# A VH/VL binder on a phosphopantetheine-binding protein: a review of substitutions

The target is a phosphopantetheine-binding protein from Bacillota, and the binder is an antibody Fv made of one VH and one VL domain. Every structure and every effect on binding described here is a computed prediction; nothing has been measured.

Target sequence: MEEKIVRVIKENISRPVSLDKESSLAANGIDSIEFITIVIALEEEFDIKFGDMQLVYSNYKTLGQLLSTVQQVIEEKNN

Starting design, VH then VL: VH: DVQLQESGPSLVKPSQTLSLTCSVTGDSITNNHWSWIRKFPGNRLEYMGYVDYNGNTFYNPSLKSRISITRDTSKNQYYLDLNSVTTEDTATYYCANLSYGYWGQGTLVTVSA VL: DIVLTQSPATLSVTPGNSVSLSCRASQSVVGSLHWYQQKSHESPRLLIKYVYWRASGIPSRFRGRGRGTRFRLSINSVETEDFGMYFCQQDYDDPITFGGGTKLEIK

Predicted structure:
């Protein structure tokens, strides 16, 4: 599951950088505009919907926080 | 392969300063954050503070007036000073990089008259 | 400070059975919730980062999950090597905090 989430993220960033869960979104090549594109791509790939607070770019200090949020939303859908 | 090793005295008298060294191999201390954590008798863990890649520090407010964390990038070492210790500061002290889960072996420091 | 409350304080289990350990945060940590194991006379060992993601070398019987401010560590088919202390830790907000721990012991 992590691999699928990471693949969708990588397909939607403009610069090929090595992703690091401990780094900020910006350091991973994800700015606030790319973040919205990635969220839309994740919603389509996994047939999920993020809540209002989950769509706030500044709530994610690291990529690991975003990955955890995506997994949580996927699991909530499947329950 | 990243390794951390604490060194310093195992016994400190009340009112003195506890001083510890963390020696890091396999990575530069100018990357990421480097922390001090202690474990009290009874298995309670307390985060003490860190030094970051720029040399900036954060200290737990519970220790703010007593703690100092410094580094020497040429030796790839960082340091803990805890002033005015009491017997309540008796603990096992760890240096760690919590981002990646690297911990030293820990060193027991006893504060006793 | 974000308070992490672990329960139970002690969990007795016969090897081969499964257990689930609880950690509750006093506020949202946005997935910055991590799990450590500490055996006697050893340093803490990172088990799981960001609620779900096992660290390198951690057996698949260790599994994390969470919803809101409630987090769990599951151990399927506990082995004798699994006995020891388990801590949750958050680094969403300073200061970094740890839970009080759960002792996993043989029944």
């Amino acid at each position: 599951m992590e691999e699928k989430i990471v693949r969708v993220i990588k397909e939607n960033i403009s610069r090929p950088v090595s992703l690091d869960k401990e780094s900020s979104l910006a350091a991973n090549g994800i700015d606030s505009i790319e973040f919205i594109t990635i969220v839309i791509a994740l919603e389509e790939e996994f047939d999920i919907k993020f809540g209002d607070m989950q769509l706030v770019y500044s709530n994610y200090k690291t990529l690991g926080q975003l990955l955890s949020t995506v997994q949580q939303v996927i699991e909530e859908k499947n329950n | 392969d990243v390794q951390l090793q604490e060194s310093g005295p195992s016994l400190v008298k009340p009112s003195q300063t506890l001083s510890l060294t963390c020696s890091v191999t396999g990575d530069s201390i100018t990357n990421n954050h480097w922390s001090w954590i202690r474990k009290f008798p009874g298995n309670r863990l307390e985060y003490m503070g860190y030094v970051d890649y720029n040399g900036n520090t954060f200290y737990n407010p519970s220790l703010k007036s007593r703690i100092s964390i410094t580094r020497d990038t040429s030796k790839n070492q960082y340091y803990l000073d805890l002033n005015s210790v009491t017997t309540e500061d008796t603990a096992t002290y760890y240096c760690a990089n919590l981002s990646y889960g690297y911990w030293g072996q820990g060193t027991l420091v006893t504060v006793s008259a | 400070d974000i308070v992490l409350t672990q329960s139970p304080a002690t969990l007795s289990v016969t090897p081969g059975n499964s257990v689930s350990l609880s950690c509750r945060a006093s506020q949202s940590v946005v997935g910055s919730l991590h799990w450590y194991q500490q055996k006697s006379h050893e340093s803490p060992r990172l088990l799981i980062k960001y609620v779900y993601w096992r660290a390198s070398g951690i057996p698949s019987r260790f599994r994390g999950r969470g919803r809101g401010t409630r987090f769990r560590l599951s151990i399927n088919s506990v082995e004798t090597e699994d006995f020891g202390m388990y801590f949750c830790q958050q680094d969403y907000d300073d200061p970094i905090t740890f839970g009080g721990g759960t002792k996993l012991e043989i029944k």

Residues are numbered sequentially along each chain, not by an antibody scheme.

## The site and the starting interface

The modelled site combines a loop around Asp20, Lys21 and Glu22 of the target, a second loop at Tyr60 to Thr62, and the helical stretch from Gly64 to Glu76, with Glu2 at the edge. It is a polar surface with several acids, a few lysines and glutamines, and a small greasy spot at Leu67.

VL does most of the work. Tyr50, Tyr52 and Trp53 in CDR-L2 lie over the helix and the Lys21 loop. Val30 and Ser32 in CDR-L1 meet Tyr60 and Gln65, and Tyr92 in CDR-L3 meets Lys61. Two framework residues add charge pairs: VL Lys49 with target Glu22, and VL Arg67 with target Glu76. VH contributes only Ser99 and Tyr100 in CDR-H3, near Asp20 and Glu22.

Each step below is compared with the baseline, meaning the best design so far.

## Y52T in VL

The first step replaces VL Tyr52, in CDR-L2, with threonine. In the starting design this tyrosine packs against target Ser68, Gln71, Gln72 and Glu75, covering a broad piece of the helix.

The substitution is expected to reduce affinity by a large margin, so the baseline stays as it is. The model no longer settles on a reliable placement of the binder. A likely reason is that threonine is too small to replace the surface covered by the aromatic ring.

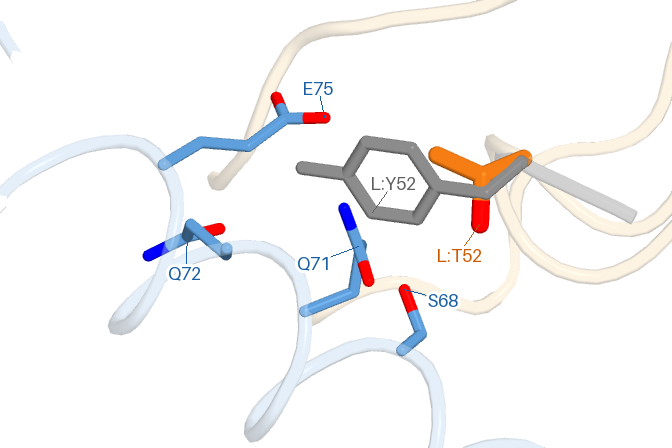
VL Y52T, with the old side chain in gray, the new one in orange and target residues Ser68, Gln71, Gln72 and Glu75 in blue, laid onto the earlier design's pose. In every panel, a dashed line is a polar contact in that particular model; the discussion ignores those that don't recur across predictions.

## S32T in VL

VL Ser32 sits in CDR-L1 and hydrogen-bonds to target Gln65. Threonine keeps the hydroxyl and adds one methyl group.

Even this small change is expected to reduce affinity, and the baseline is kept. The modelled threonine packs against Gln65, but the hydrogen bond is gone. The extra methyl may disturb a polar contact that the smaller serine allows.

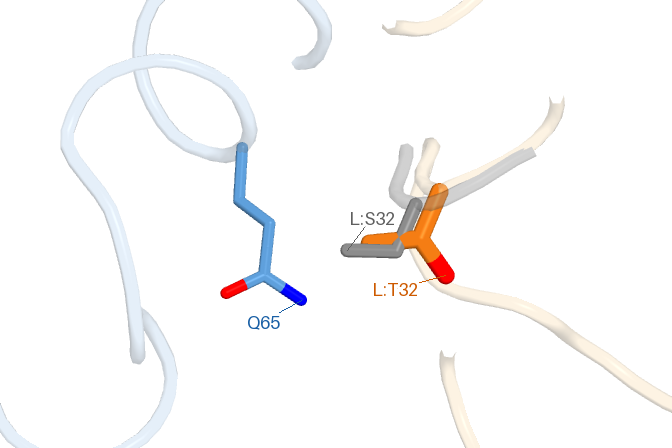
VL S32T beside target Gln65.

## Y52V in VL

This step returns to VL Tyr52 and its packing on Ser68, Gln71, Gln72 and Glu75 of the target. Valine is similar in size to threonine but has no hydroxyl.

Predicted affinity again falls sharply, and the baseline does not move. As with threonine, the model gives no dependable placement. Since a greasy small side chain fares as badly as a polar one, the missing ring is the probable common cause.

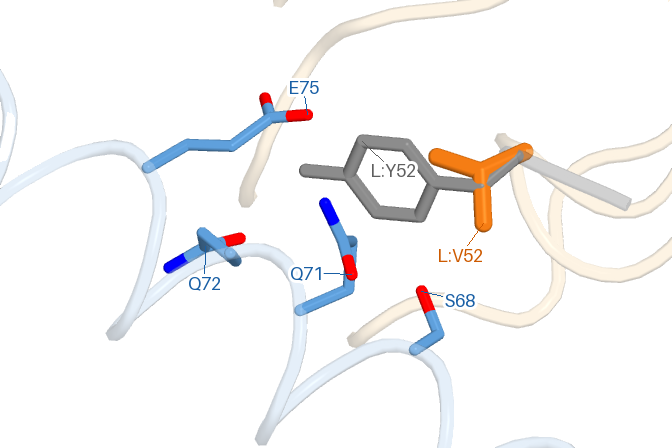
VL Y52V, laid onto the earlier design's pose, with target residues Ser68, Gln71, Gln72 and Glu75.

## Y100R in VH

Attention shifts to VH Tyr100, in CDR-H3, which hydrogen-bonds to target Asp20 and packs on Glu22. Arginine brings a positive charge to this acidic corner.

The substitution is expected to leave affinity about where it was, so the baseline is unchanged. Arg100 forms a salt bridge with Asp20 and still packs on Glu22. The new charge pair seems only to make up for what the tyrosine supplied.

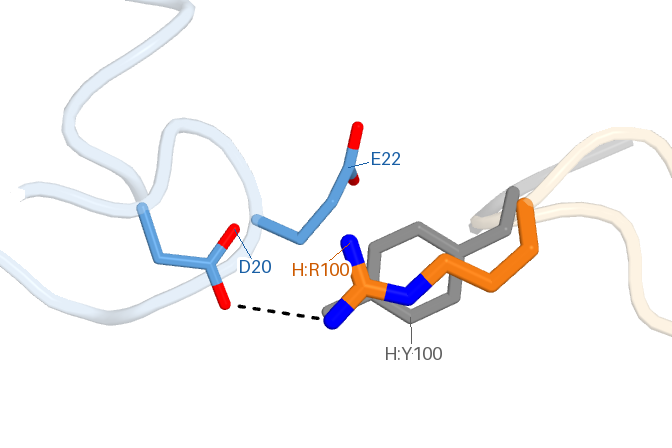
VH Y100R near target residues Asp20 and Glu22.

## Y100N in VH

The same VH tyrosine, with its Asp20 hydrogen bond and Glu22 packing, is now exchanged for asparagine, which is shorter and uncharged.

Little change in affinity is expected here either, and the baseline carries on. Asn100 keeps no steady contact with the target. Elsewhere, VL Tyr92 picks up packing on target Gln65, while VL Asp91 comes close to Glu22, a pairing of like charges. The contacts do not fully explain the even result, but it suggests that little of the predicted binding depends on this VH side chain.

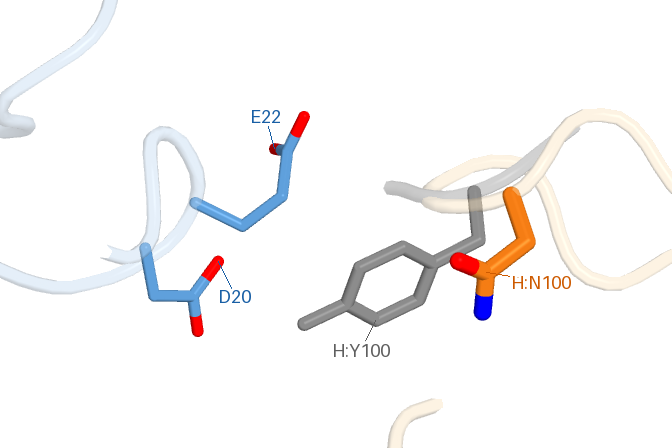
VH Y100N near target residues Asp20 and Glu22.

## Y50D in VL

VL Tyr50 is the busiest residue of CDR-L2. Its side chain hydrogen-bonds to the backbone of target Lys21 and to Glu22 and Thr62, and it packs on Lys21, Glu22, Gly64 and Gln65. Its own backbone hydrogen-bonds to Ser68. This step puts aspartate in its place.

A large reduction in affinity is expected, and the baseline holds. No trustworthy placement emerges from the model. Aspartate lacks the ring and would bring negative charge towards Glu22, which probably accounts for the loss.

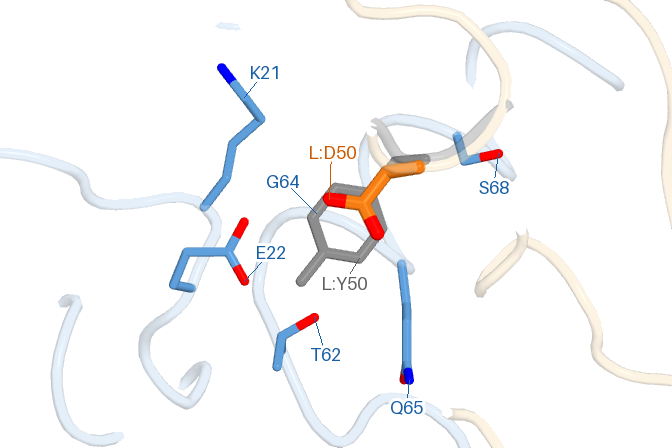
VL Y50D, laid onto the earlier design's pose, with target residues Lys21, Glu22, Thr62, Gly64, Gln65 and Ser68.

## Y52R in VL

VL Tyr52 is changed once more, this time to arginine, which is long and positively charged. The tyrosine's neighbours on the target include Glu75, a possible partner for that charge, as well as Ser68, Gln71 and Gln72.

The step is nevertheless expected to reduce affinity greatly, and the baseline stands. The binder's placement is again unreliable in the model. Length and a favourable charge apparently cannot stand in for a flat aromatic surface here.

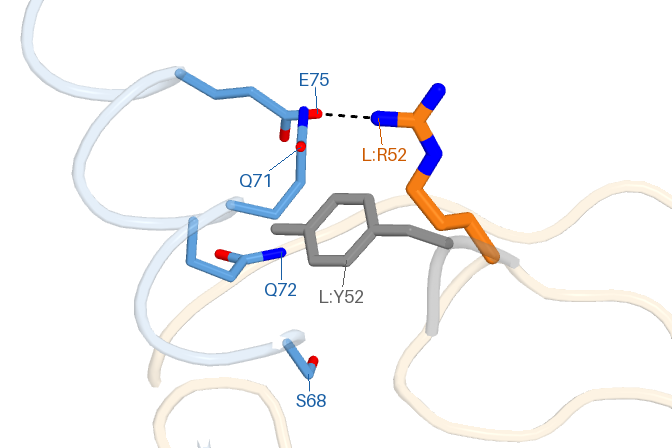
VL Y52R with target residues Ser68, Gln71, Gln72 and Glu75.

## G31P in VL

VL Gly31, in CDR-L1, lies between Val30 and Ser32 and makes only a marginal contact with target Ser68. Proline replaces the most flexible residue with the most restricted one.

Affinity is expected to drop heavily, so the baseline is retained. The model finds no convincing placement. So slight a contact cannot explain the size of the loss; the likelier cause is that proline's rigidity disturbs the shape of the loop.

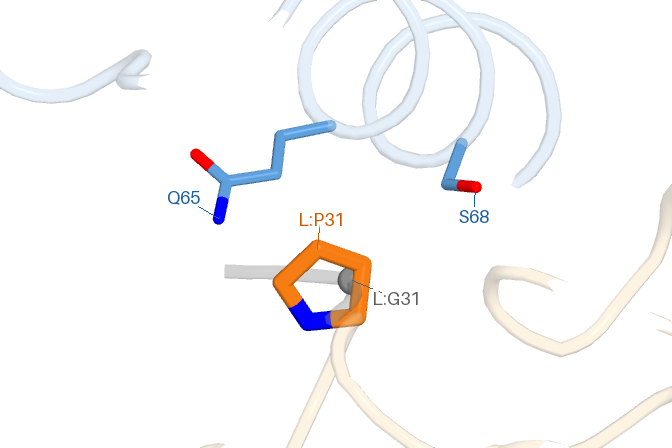
VL G31P near target residues Gln65 and Ser68.

## Y50E in VL

Here VL Tyr50, with its hydrogen bonds to Lys21, Glu22 and Thr62 and its wide packing, becomes glutamate. This is the same charge as aspartate on a longer side chain.

The extra reach does not help: a large reduction in affinity is expected, and the baseline remains. Once more the model offers no firm placement. The explanation suggested for aspartate fits this residue too, with the ring lost and an acid set near Glu22.

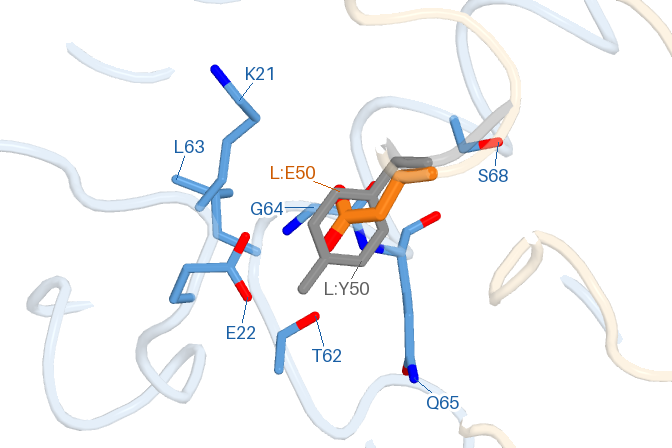
VL Y50E, laid onto the earlier design's pose, with target residues Lys21, Glu22, Thr62, Leu63, Gly64, Gln65 and Ser68.

## Y52F in VL

Phenylalanine at VL position 52 keeps the ring of the tyrosine and removes only its hydroxyl. The tyrosine packs on Ser68, Gln71, Gln72 and Glu75 but shows no hydrogen bond to the target.

This substitution is expected to enhance affinity, and the design carrying Y52F becomes the baseline. Phe52 packs on the same four target residues, and VL Tyr92 gains packing on Gln65. A plausible reason is that the ring does the useful work, while the hydroxyl is a polar group with no partner on the target.

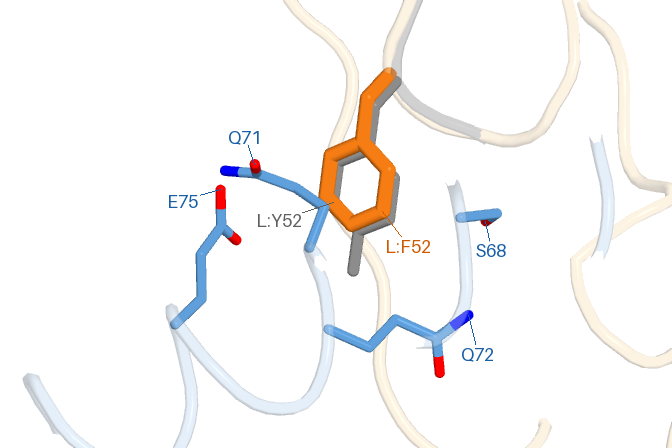
VL Y52F with target residues Ser68, Gln71, Gln72 and Glu75.

## S32R in VL

With Phe52 in place, VL Ser32 is changed from a small polar residue to a large, positively charged one. The serine hydrogen-bonds to target Gln65.

Affinity is expected to suffer a large reduction, and the Y52F baseline is kept. The model loses its reliable placement. Arginine is probably too bulky for a spot where serine fits closely, and target Lys61 nearby would not welcome another positive charge.

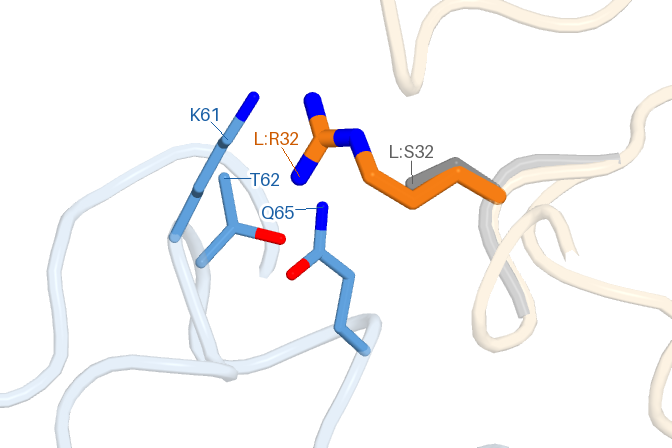
VL S32R, laid onto the earlier design's pose, with target residues Lys61, Thr62 and Gln65.

## Y100R in VH, on the Y52F baseline

The arginine substitution at VH Tyr100 is repeated in the new background. The tyrosine still hydrogen-bonds to target Asp20 and packs on Glu22.

As before, affinity is expected to stay roughly level, and the baseline does not change. Arg100 makes its salt bridge with Asp20, though the packing on Glu22 is no longer seen. VL Asp93 also forms a salt bridge with target Lys61. These added charge pairs bring no clear predicted gain, perhaps because they replace other favourable contacts.

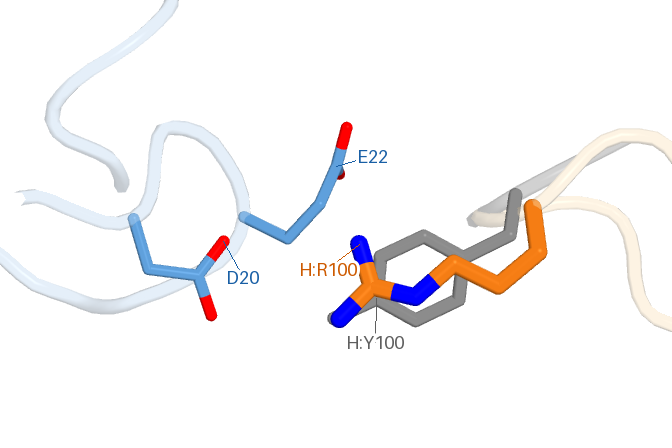
VH Y100R, in the design carrying VL Y52F, near target residues Asp20 and Glu22.

## W53Y in VL

VL Trp53, at the edge of CDR-L2, packs on target Glu2, Lys21, Leu67 and Gln71. Tyrosine is a smaller aromatic residue with a hydroxyl.

The step is expected to enhance affinity, and Y52F/W53Y becomes the baseline. Tyr53 packs on Glu2, Lys21, Leu67 and Ser68, and its side chain hydrogen-bonds to Gln71 and to the backbone of Leu67. VL Arg67 gains packing on Glu76, whereas VL Tyr92 loses its packing on Lys61 and Gln65. Tyrosine probably suits this mixed surface because it can pack and hydrogen-bond at once.

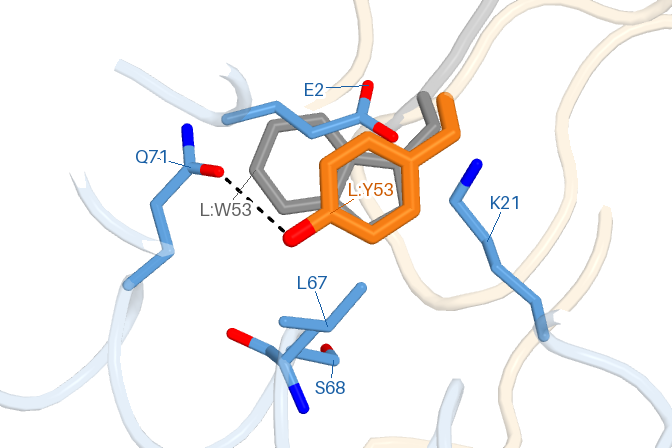
VL W53Y with target residues Glu2, Lys21, Leu67, Ser68 and Gln71.

## V30I in VL

VL Val30, in CDR-L1, packs on target Tyr60. Isoleucine adds one carbon to the same kind of greasy, branched side chain.

No real change in affinity is expected, and the baseline stays put. Ile30 packs on Tyr60 just as valine does. The added carbon seems to find no new partner.

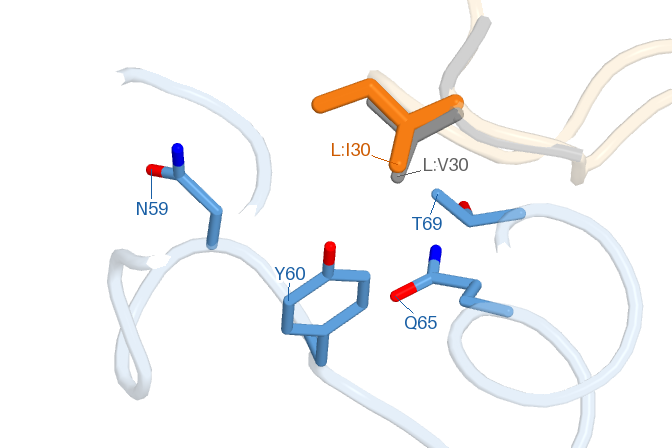
VL V30I near target residues Asn59, Tyr60, Gln65 and Thr69.

## Y92N in VL

In the current baseline, VL Tyr92 of CDR-L3 holds target Lys61 through a hydrogen bond from its own backbone, and its side chain has no listed contact. Asparagine is smaller and more polar.

This substitution is expected to enhance affinity, and it joins the baseline. The backbone hydrogen bond to Lys61 remains, and Asn92 adds a hydrogen bond to Gln65. VL Val30 and Ser32 now pack on Gln65 as well. A compact amide probably suits this polar spot better than a large ring that has lost its packing.

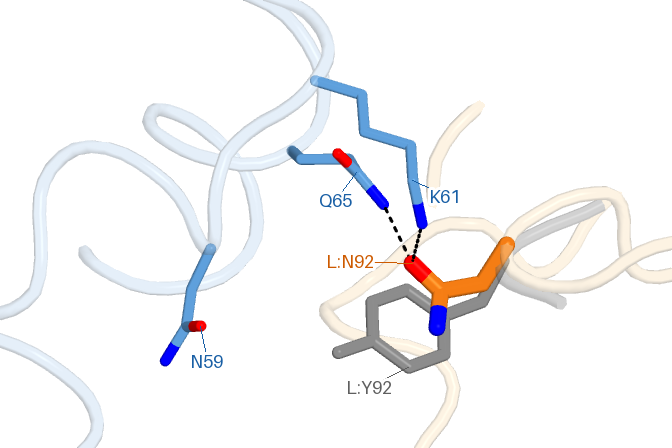
VL Y92N with target residues Asn59, Lys61 and Gln65.

## The final design

The best design overall carries Y52F/W53Y/Y92N in VL and an unchanged VH. Its predicted affinity is much higher than that of the starting design, and its modelled interface is confident.

Final design, VH then VL: VH: DVQLQESGPSLVKPSQTLSLTCSVTGDSITNNHWSWIRKFPGNRLEYMGYVDYNGNTFYNPSLKSRISITRDTSKNQYYLDLNSVTTEDTATYYCANLSYGYWGQGTLVTVSA VL: DIVLTQSPATLSVTPGNSVSLSCRASQSVVGSLHWYQQKSHESPRLLIKYVFYRASGIPSRFRGRGRGTRFRLSINSVETEDFGMYFCQQDNDDPITFGGGTKLEIK

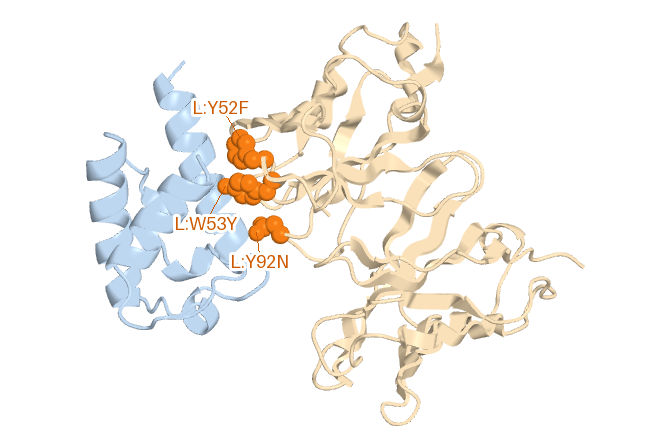
The whole final complex, with the target in pale blue, the binder in pale orange, and the side chains that differ from the starting design as orange spheres.

## What this target wants from a binder

The predictions favor a VL-centred interface built on CDR-L2. Position 52 needs an aromatic side chain over Ser68, Gln71, Gln72 and Glu75: phenylalanine is preferred to tyrosine, while threonine, valine and arginine all fail badly. Position 53 accepts tryptophan but does better with tyrosine, which adds hydrogen bonds to its packing. At position 50, tyrosine is best kept and acids avoided; no other kind of residue has been tried there.

Around Gln65, small polar side chains do well. Serine at position 32 outperforms both threonine and arginine, and asparagine at 92 improves on tyrosine. Position 30 takes valine or isoleucine equally. Proline at position 31 is to be avoided.

VH Tyr100 has room to vary, since arginine and asparagine both leave the prediction about level. The charge pairs from VL Lys49 to Glu22 and from VL Arg67 to Glu76 look sensible on an acidic surface, as does the VH Ser99 contact with Glu22, but none of these three residues has been varied, so their importance remains open.